# Nanobody mutations against a copper amine oxidase N-terminal domain-containing protein

Target, a copper amine oxidase N-terminal domain-containing protein from the Terrabacteria group, possibly a single domain of it: YALPFKVTAENPQPTPKSVDKVSIVINNVHLKDTGYLKDGVSHLPIRAVTEAIGGKVEWHPDTKQVTVNGHDLKETIENGVSYAPARELATVLGLQVDWDGTTKTVKLSKGCECK

Starting nanobody, numbered sequentially along the chain: EVQLVESGGGLVQAGDSLRLSCTASGRTLSDAYVAWFRQAPGKEREFVSVIYVRYGITDYADSVRGRFSISADSAKNTVYLQMNSLKPEDTAVYYCAVDTLLRPGPDYDEYVYDHWGQGTQVTVSS

Computed backbone of the complex, before any changes:
Amino acid sequence: YALPFKVTAENPQPTPKSVDKVSIVINNVHLKDTGYLKDGVSHLPIRAVTEAIGGKVEWHPDTKQVTVNGHDLKETIENGVSYAPARELATVLGLQVDWDGTTKTVKLSKGCECK
Amino acid sequence: EVQLVESGGGLVQAGDSLRLSCTASGRTLSDAYVAWFRQAPGKEREFVSVIYVRYGITDYADSVRGRFSISADSAKNTVYLQMNSLKPEDTAVYYCAVDTLLRPGPDYDEYVYDHWGQGTQVTVSS
């Protein structure tokens, strides 16, 4: 007996075999958690980044979505960790994002980097 | 394949208001960042404002904060820049730009944006 399989549309992503590692700096402090670069997009671990700045992450089992400070994010799950594009995560956290392509580092800060 | 068309520019007097429009075709703006930049004659192009359309989250250059307001109408696939209390130093060609690729980078970096309109002239006389 074959049932119609329904792939959950929220985040049906293949696990990458090899990814470029992304370093994360928040307010000049390096996290030991890392993100990954895929197709020019830096993906950051949602919980690690959000909790590092005192933000709120919630999982909603009824909608199967993660929210960050009340905003639904489009997530990618890798090895049980939820990731989001750095620019979108920074936006919903109220952070400025900068990228250093030489060191493959995403820098997150409140307001202007100069402060 | 994304095309952006700006409109609403013109000649006004200091203290007047104008509303610019940026209408996209070929792609919806619903998950995009849309920004306005401007370039005065002989100057570098500079950031004015940005909206992340999905959440309505906005930001502004300090020189326009409190005077300009950015908004979106997703049903019309259009972003607006309301410009109030215009000054002669606001005279420039205004460009609409969109980031659909979500590359990391700050809102004010023009190289974050992958598509640009041709611009609309705003001239503010004394």

Every structure and binding outcome here is predicted by computation, not measured.

## Step 1: arginine 103 to tyrosine, tyrosine 113 to aspartate

Adding Tyr103 and Asp113 to the binder should make binding much weaker. No reliable pose emerges, so the starting design remains the template for further mutations. In CDR3, Arg103 only grazes the target's Gly40 and Arg87, while Tyr113 hydrogen-bonds to Arg87. Aspartate may be too short to replace that bond, though either mutation could be responsible.

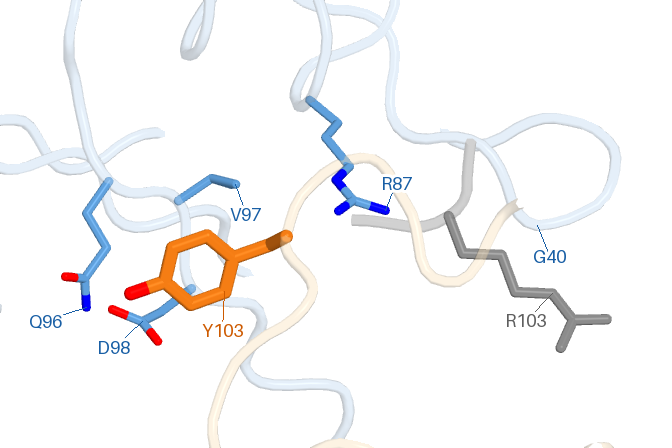
Arginine 103 to tyrosine, overlaid on the template's pose near target Gly40 and Arg87, with the old side chain gray, the new orange and target residues blue. Dashes in these pictures mark polar contacts in a single prediction; some don't hold up in repeat predictions, and the text doesn't count them.

## Step 2: isoleucine 57 to glycine, aspartate 99 to asparagine, leucine 101 to isoleucine

What Gly57, Asn99 and Ile101 produce is far weaker predicted binding, with an uncertain pose. The template stands. Glycine removes the CDR2 side chain resting on the target's Thr91 and Val92, and asparagine removes the charge that pairs with its Arg87. Both seem likelier causes than replacing Leu101, which only brushes target Val41.

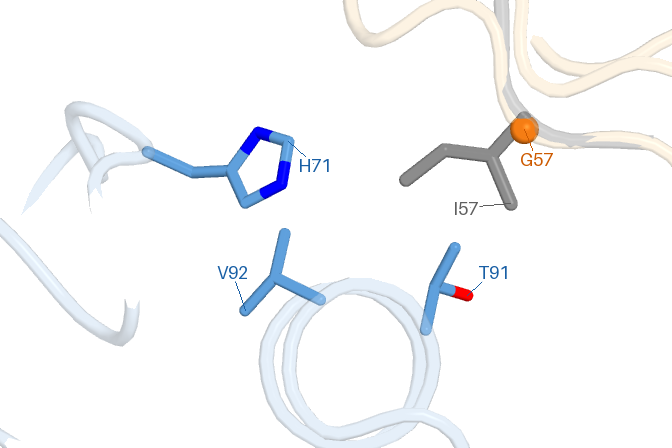
Isoleucine 57 to glycine, overlaid on the template's pose beside target His71, Thr91 and Val92.

## Step 3: leucine 102 to glutamine, proline 104 to aspartate

The predicted consequence of Gln102 and Asp104 is roughly preserved binding, and neither is kept. Glutamine gives up leucine's packing on the target's Pro85 and Glu88. Aspartate keeps proline's contact with target Ser42 and Trp99 and adds hydrogen bonding to Ser42. Elsewhere, binder Tyr52 and Tyr113 lose their hydrogen bonds while Tyr55 gains one, so gains and losses may cancel.

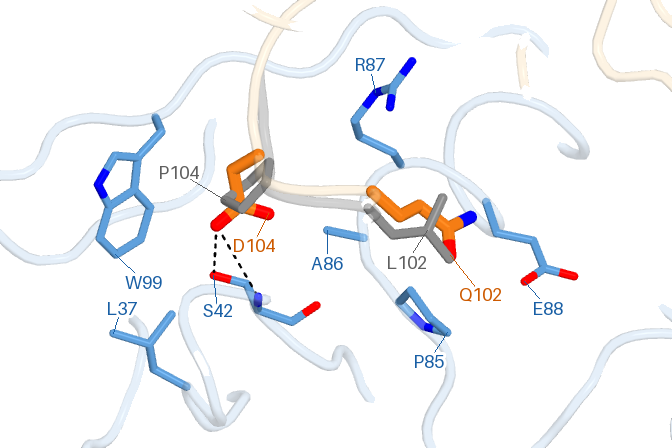
Leucine 102 to glutamine and proline 104 to aspartate, with target Ser42, Pro85, Glu88 and Trp99.

## Step 4: leucine 102 to phenylalanine, proline 106 to asparagine

Adding Phe102 and Asn106 should make binding weaker, so the template is unchanged. Phenylalanine still meets the target's Pro85 but loses Glu88. Asparagine hydrogen-bonds to target Asp98 and the Val97 backbone, both of which proline only skims. The lost packing may outweigh these bonds, but the contacts do not settle it.

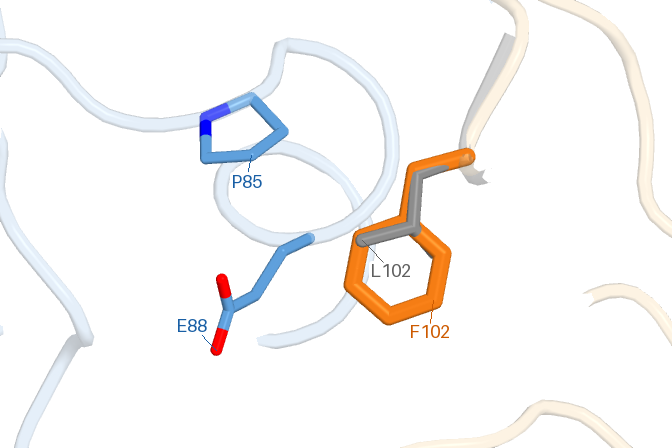
Leucine 102 to phenylalanine beside target Pro85 and Glu88.

## Step 5: tyrosine 52 to asparagine, tyrosine 55 to leucine, tyrosine 113 to glutamate

With Asn52, Leu55 and Glu113, the model produces much weaker binding and no dependable pose. All are discarded. In CDR2, Tyr52 lies against the target's Glu88 and Thr91 and hydrogen-bonds to Glu88, while Tyr55 covers target His71 and Val92 and bonds to the Asp72 backbone. Removing these rings along with Tyr113 probably strips too much of the interface.

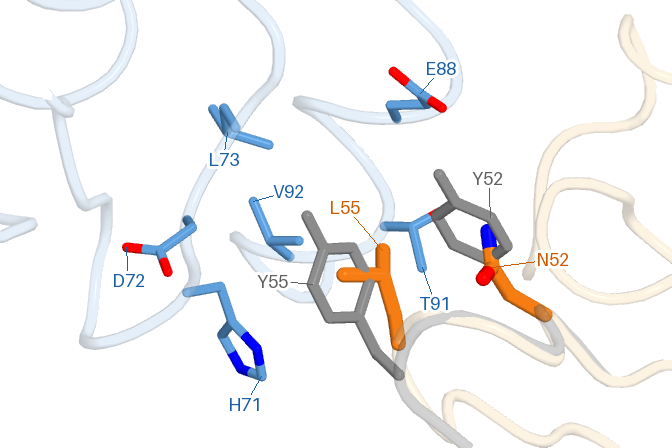
Tyrosine 52 to asparagine and tyrosine 55 to leucine, overlaid on the template's pose near target His71, Asp72, Glu88 and Thr91.

## Step 6: tyrosine 55 to lysine, aspartate 59 to arginine, valine 112 to threonine

The expected consequence of Lys55, Arg59 and Thr112 is strengthened binding, and this variant becomes the template. Lysine keeps tyrosine's contacts with target His71 and the Asp72 backbone, loses Val92, and adds a salt bridge to Asp72. Arg59 hydrogen-bonds to target Gln96 and the Leu95 backbone, where aspartate had no steady partner. Thr112 touches target Arg87 more lightly than valine did.

Binder Arg54 also gains salt bridges to target Asp72 and Glu88. Better charge pairing plausibly explains the gain, although no mutation is isolated.

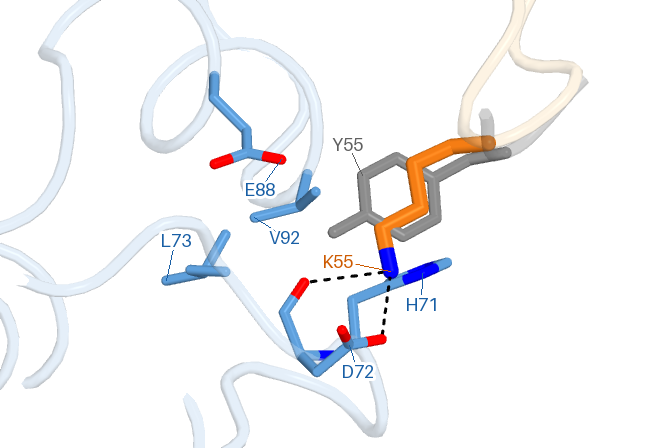
Tyrosine 55 to lysine beside target His71, Asp72 and Val92.

## Step 7: lysine 55 to tyrosine, aspartate 107 to tyrosine

Adding Tyr55 and Tyr107 should make binding far weaker. The pose becomes unreliable and the template stands. Lys55's salt bridge is removed, as is the CDR3 aspartate that pairs with target Arg87 and hydrogen-bonds to Gln96. Since the starting design holds a pose with Tyr55, losing Asp107 is the stronger suspect.

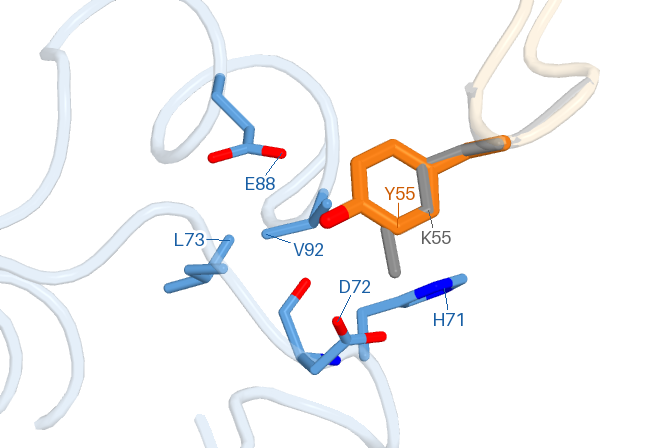
Lysine 55 to tyrosine, overlaid on the template's pose near target His71 and Asp72.

## Step 8: tyrosine 52 to tryptophan, glycine 105 to methionine, tyrosine 108 to phenylalanine

What Trp52, Met105 and Phe108 produce is essentially unaltered predicted binding, and none is adopted. Tryptophan loses the hydrogen bond to target Glu88 but spreads its packing to Val92, perhaps an even trade. Methionine, like glycine, hardly engages the target, and Phe108 stays on target Gln96. Binder Arg54 loses its salt bridge to Glu88.

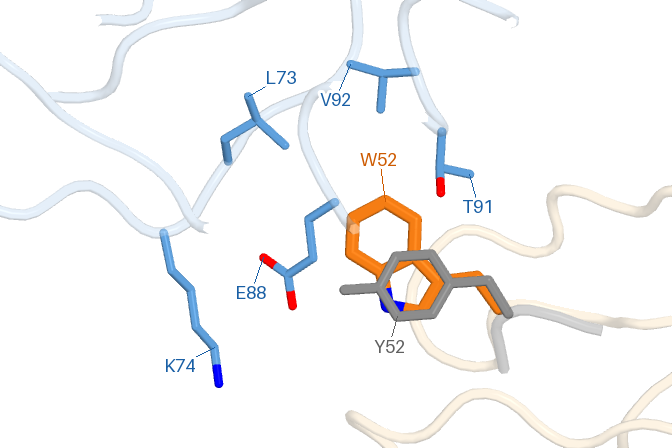
Tyrosine 52 to tryptophan beside target Glu88, Thr91 and Val92.

## Step 9: aspartate 31 to tryptophan, proline 104 to phenylalanine

The modelled consequence of Trp31 and Phe104 is greatly weakened binding without a trustworthy pose, so both are dropped. Tryptophan cannot make the salt bridge from CDR1 to target Lys74. Phenylalanine may crowd the spot against target Ser42 and Trp99 that accepts proline or aspartate. Either could be the cause.

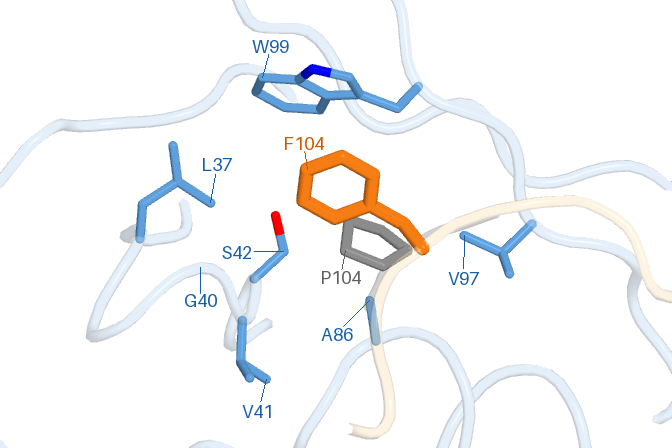
Proline 104 to phenylalanine near target Ser42 and Trp99.

## Step 10: arginine 54 to asparagine, arginine 103 to tyrosine

Adding Asn54 and Tyr103 should make binding much weaker, and the template stays. Shorter and neutral, Asn54 has no lasting contact where arginine bridged the target's Asp72 and Glu88. Tyr103 remains as peripheral as Arg103, which points to position 54 as the likelier cause. Binder Asp107 also loses its salt bridge to target Arg87.

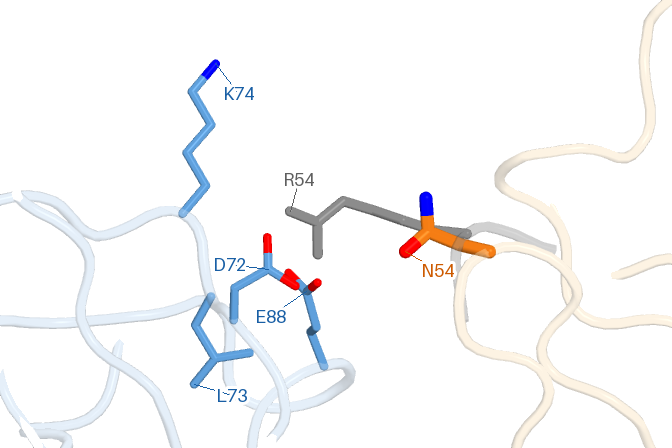
Arginine 54 to asparagine near target Asp72, Lys74 and Glu88.

## Step 11: leucine 102 to tyrosine, tyrosine 111 to lysine

What Tyr102 and Lys111 produce is tighter predicted binding, making this the new template. Tyrosine retains leucine's packing on target Lys74 and Pro85 and regains Glu88, which leucine lost in step 6. Its hydroxyl may suit these charged neighbours better than the bare ring tried in step 4. Binder Pro104 also gains a backbone hydrogen bond with target Trp99. Neither residue at 111 holds a steady contact, though an indirect effect is possible.

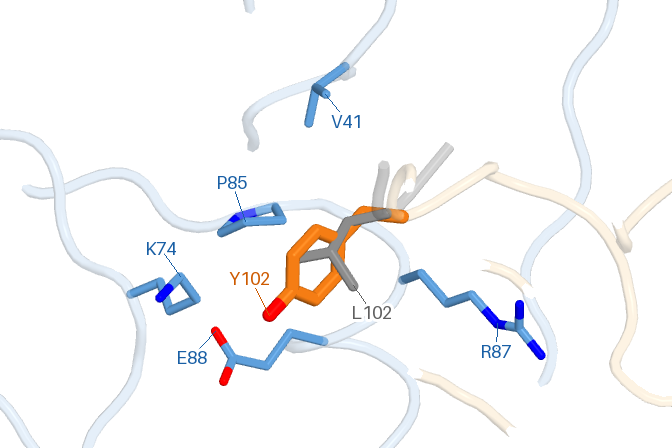
Leucine 102 to tyrosine among target Lys74, Pro85 and Glu88.

## Step 12: tyrosine 33 to leucine, tyrosine 113 to proline

The predicted consequence of Leu33 and Pro113 is sharply weakened binding, with the pose in doubt. Neither carries forward. Tyr33, in CDR1, packs and hydrogen-bonds against the target's helical Arg87 and Thr91, and leucine offers neither its flat ring nor its hydroxyl. Proline removes Tyr113's bond to Arg87 and may also distort CDR3.

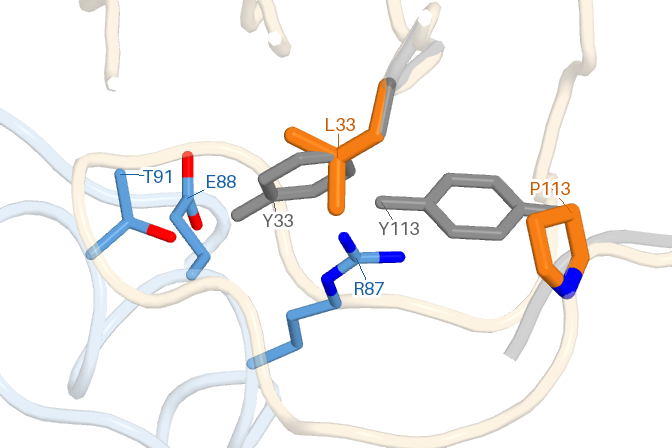
Tyrosine 33 to leucine and tyrosine 113 to proline, overlaid on the template's pose near target Arg87 and Thr91.

## Step 13: tyrosine 33 to phenylalanine, proline 106 to asparagine

Adding Phe33 and Asn106 should make binding tighter, and both enter the template. Phenylalanine keeps the packing on target Arg87 and Thr91 without the hydrogen bonds, suggesting that the ring is what matters. Where proline only rested on target Asp98, asparagine hydrogen-bonds to it, packs on Gln96 and pairs backbones with Val97, as suits a strand edge. Pro104's backbone bond is lost. Asn106 also appears in the weaker variant of step 4, so any benefit may depend on its company.

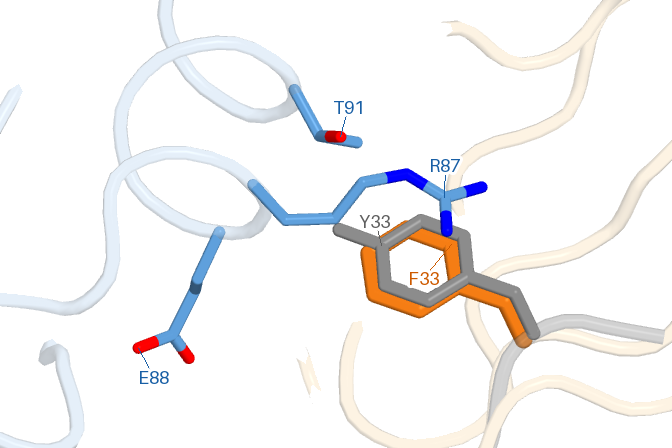
Tyrosine 33 to phenylalanine beside target Arg87, Glu88 and Thr91.

## Step 14: arginine 103 to tyrosine, aspartate 107 to arginine

Tyr103 and Arg107 produce far weaker modelled binding and no convincing pose, leaving the template in place. The charge reversal probably puts a positive side chain against target Arg87, replacing a salt bridge with repulsion. Tyr103 still allows a pose in step 10, but every variant carrying it fares badly, so it cannot be cleared.

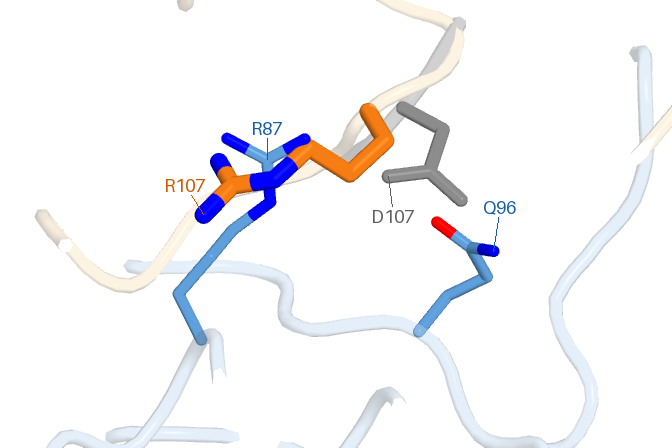
Aspartate 107 to arginine, overlaid on the template's pose beside target Arg87 and Gln96.

## Step 15: phenylalanine 33 to lysine, tyrosine 52 to serine, asparagine 106 to arginine

The expected consequence of Lys33, Ser52 and Arg106 is severely weakened binding with no settled pose, and all are rejected. The rings covering target Thr91 disappear, and lysine brings positive charge toward target Arg87. Arginine may also disturb asparagine's fit along target Gln96 to Asp98. Their separate effects are unknown.

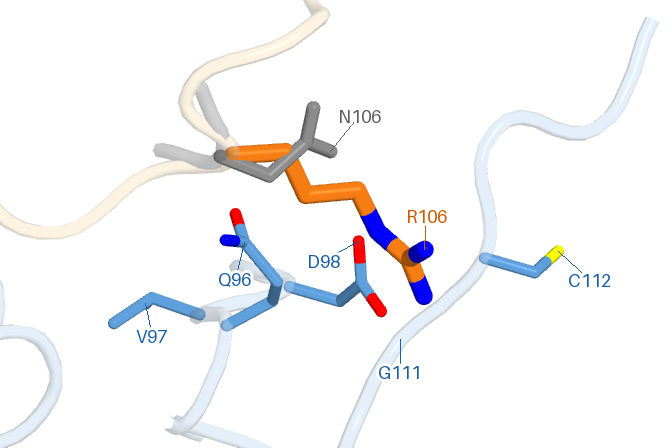
Asparagine 106 to arginine, overlaid on the template's pose near target Gln96, Val97 and Asp98.

## The resulting design

The best design combines steps 6, 11 and 13, with a confident modelled interface and far stronger predicted binding than the start: EVQLVESGGGLVQAGDSLRLSCTASGRTLSDAFVAWFRQAPGKEREFVSVIYVRKGITRYADSVRGRFSISADSAKNTVYLQMNSLKPEDTAVYYCAVDTLYRPGNDYDEKTYDHWGQGTQVTVSS

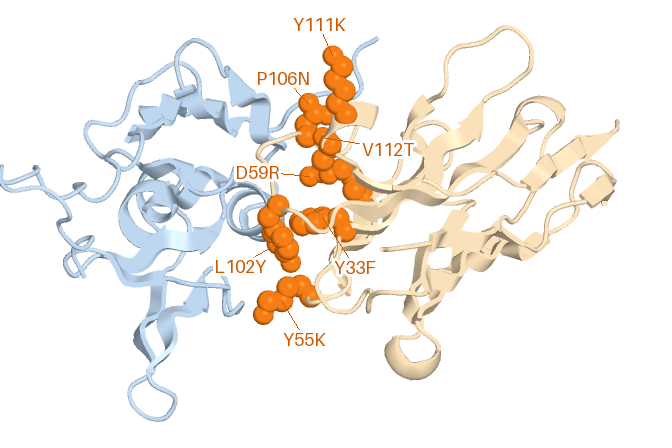
The final complex, with the target pale blue, the binder pale orange and side chains that differ from the start as orange spheres.

## What this target wants

The predictions favor nonpolar cover on the target's helix: binder Phe33 on Arg87 and Thr91, an aromatic at 52 on Glu88 and Thr91, and Ile57 on Thr91 and Val92. They also favor matched charges, with binder Asp99 and Asp107 facing target Arg87, Asp31 facing Lys74, Arg54 facing Asp72 and Glu88, and Lys55 facing Asp72.

Along CDR3, the favored residues are Tyr102 across target Lys74, Pro85 and Glu88, a compact side chain at 104 against Ser42 and Trp99, and, in this background, Asn106 along the Gln96 to Asp98 strand.

The predictions argue against neutralizing or reversing the paired charges, removing the rings at binder positions 33 and 52, or adding bulk at 104. Every variant replacing Tyr113 or Arg103 also fares badly, though neither residue is a prominent contact in the final model. Because mutations are always tested in groups, each single-position preference remains an inference.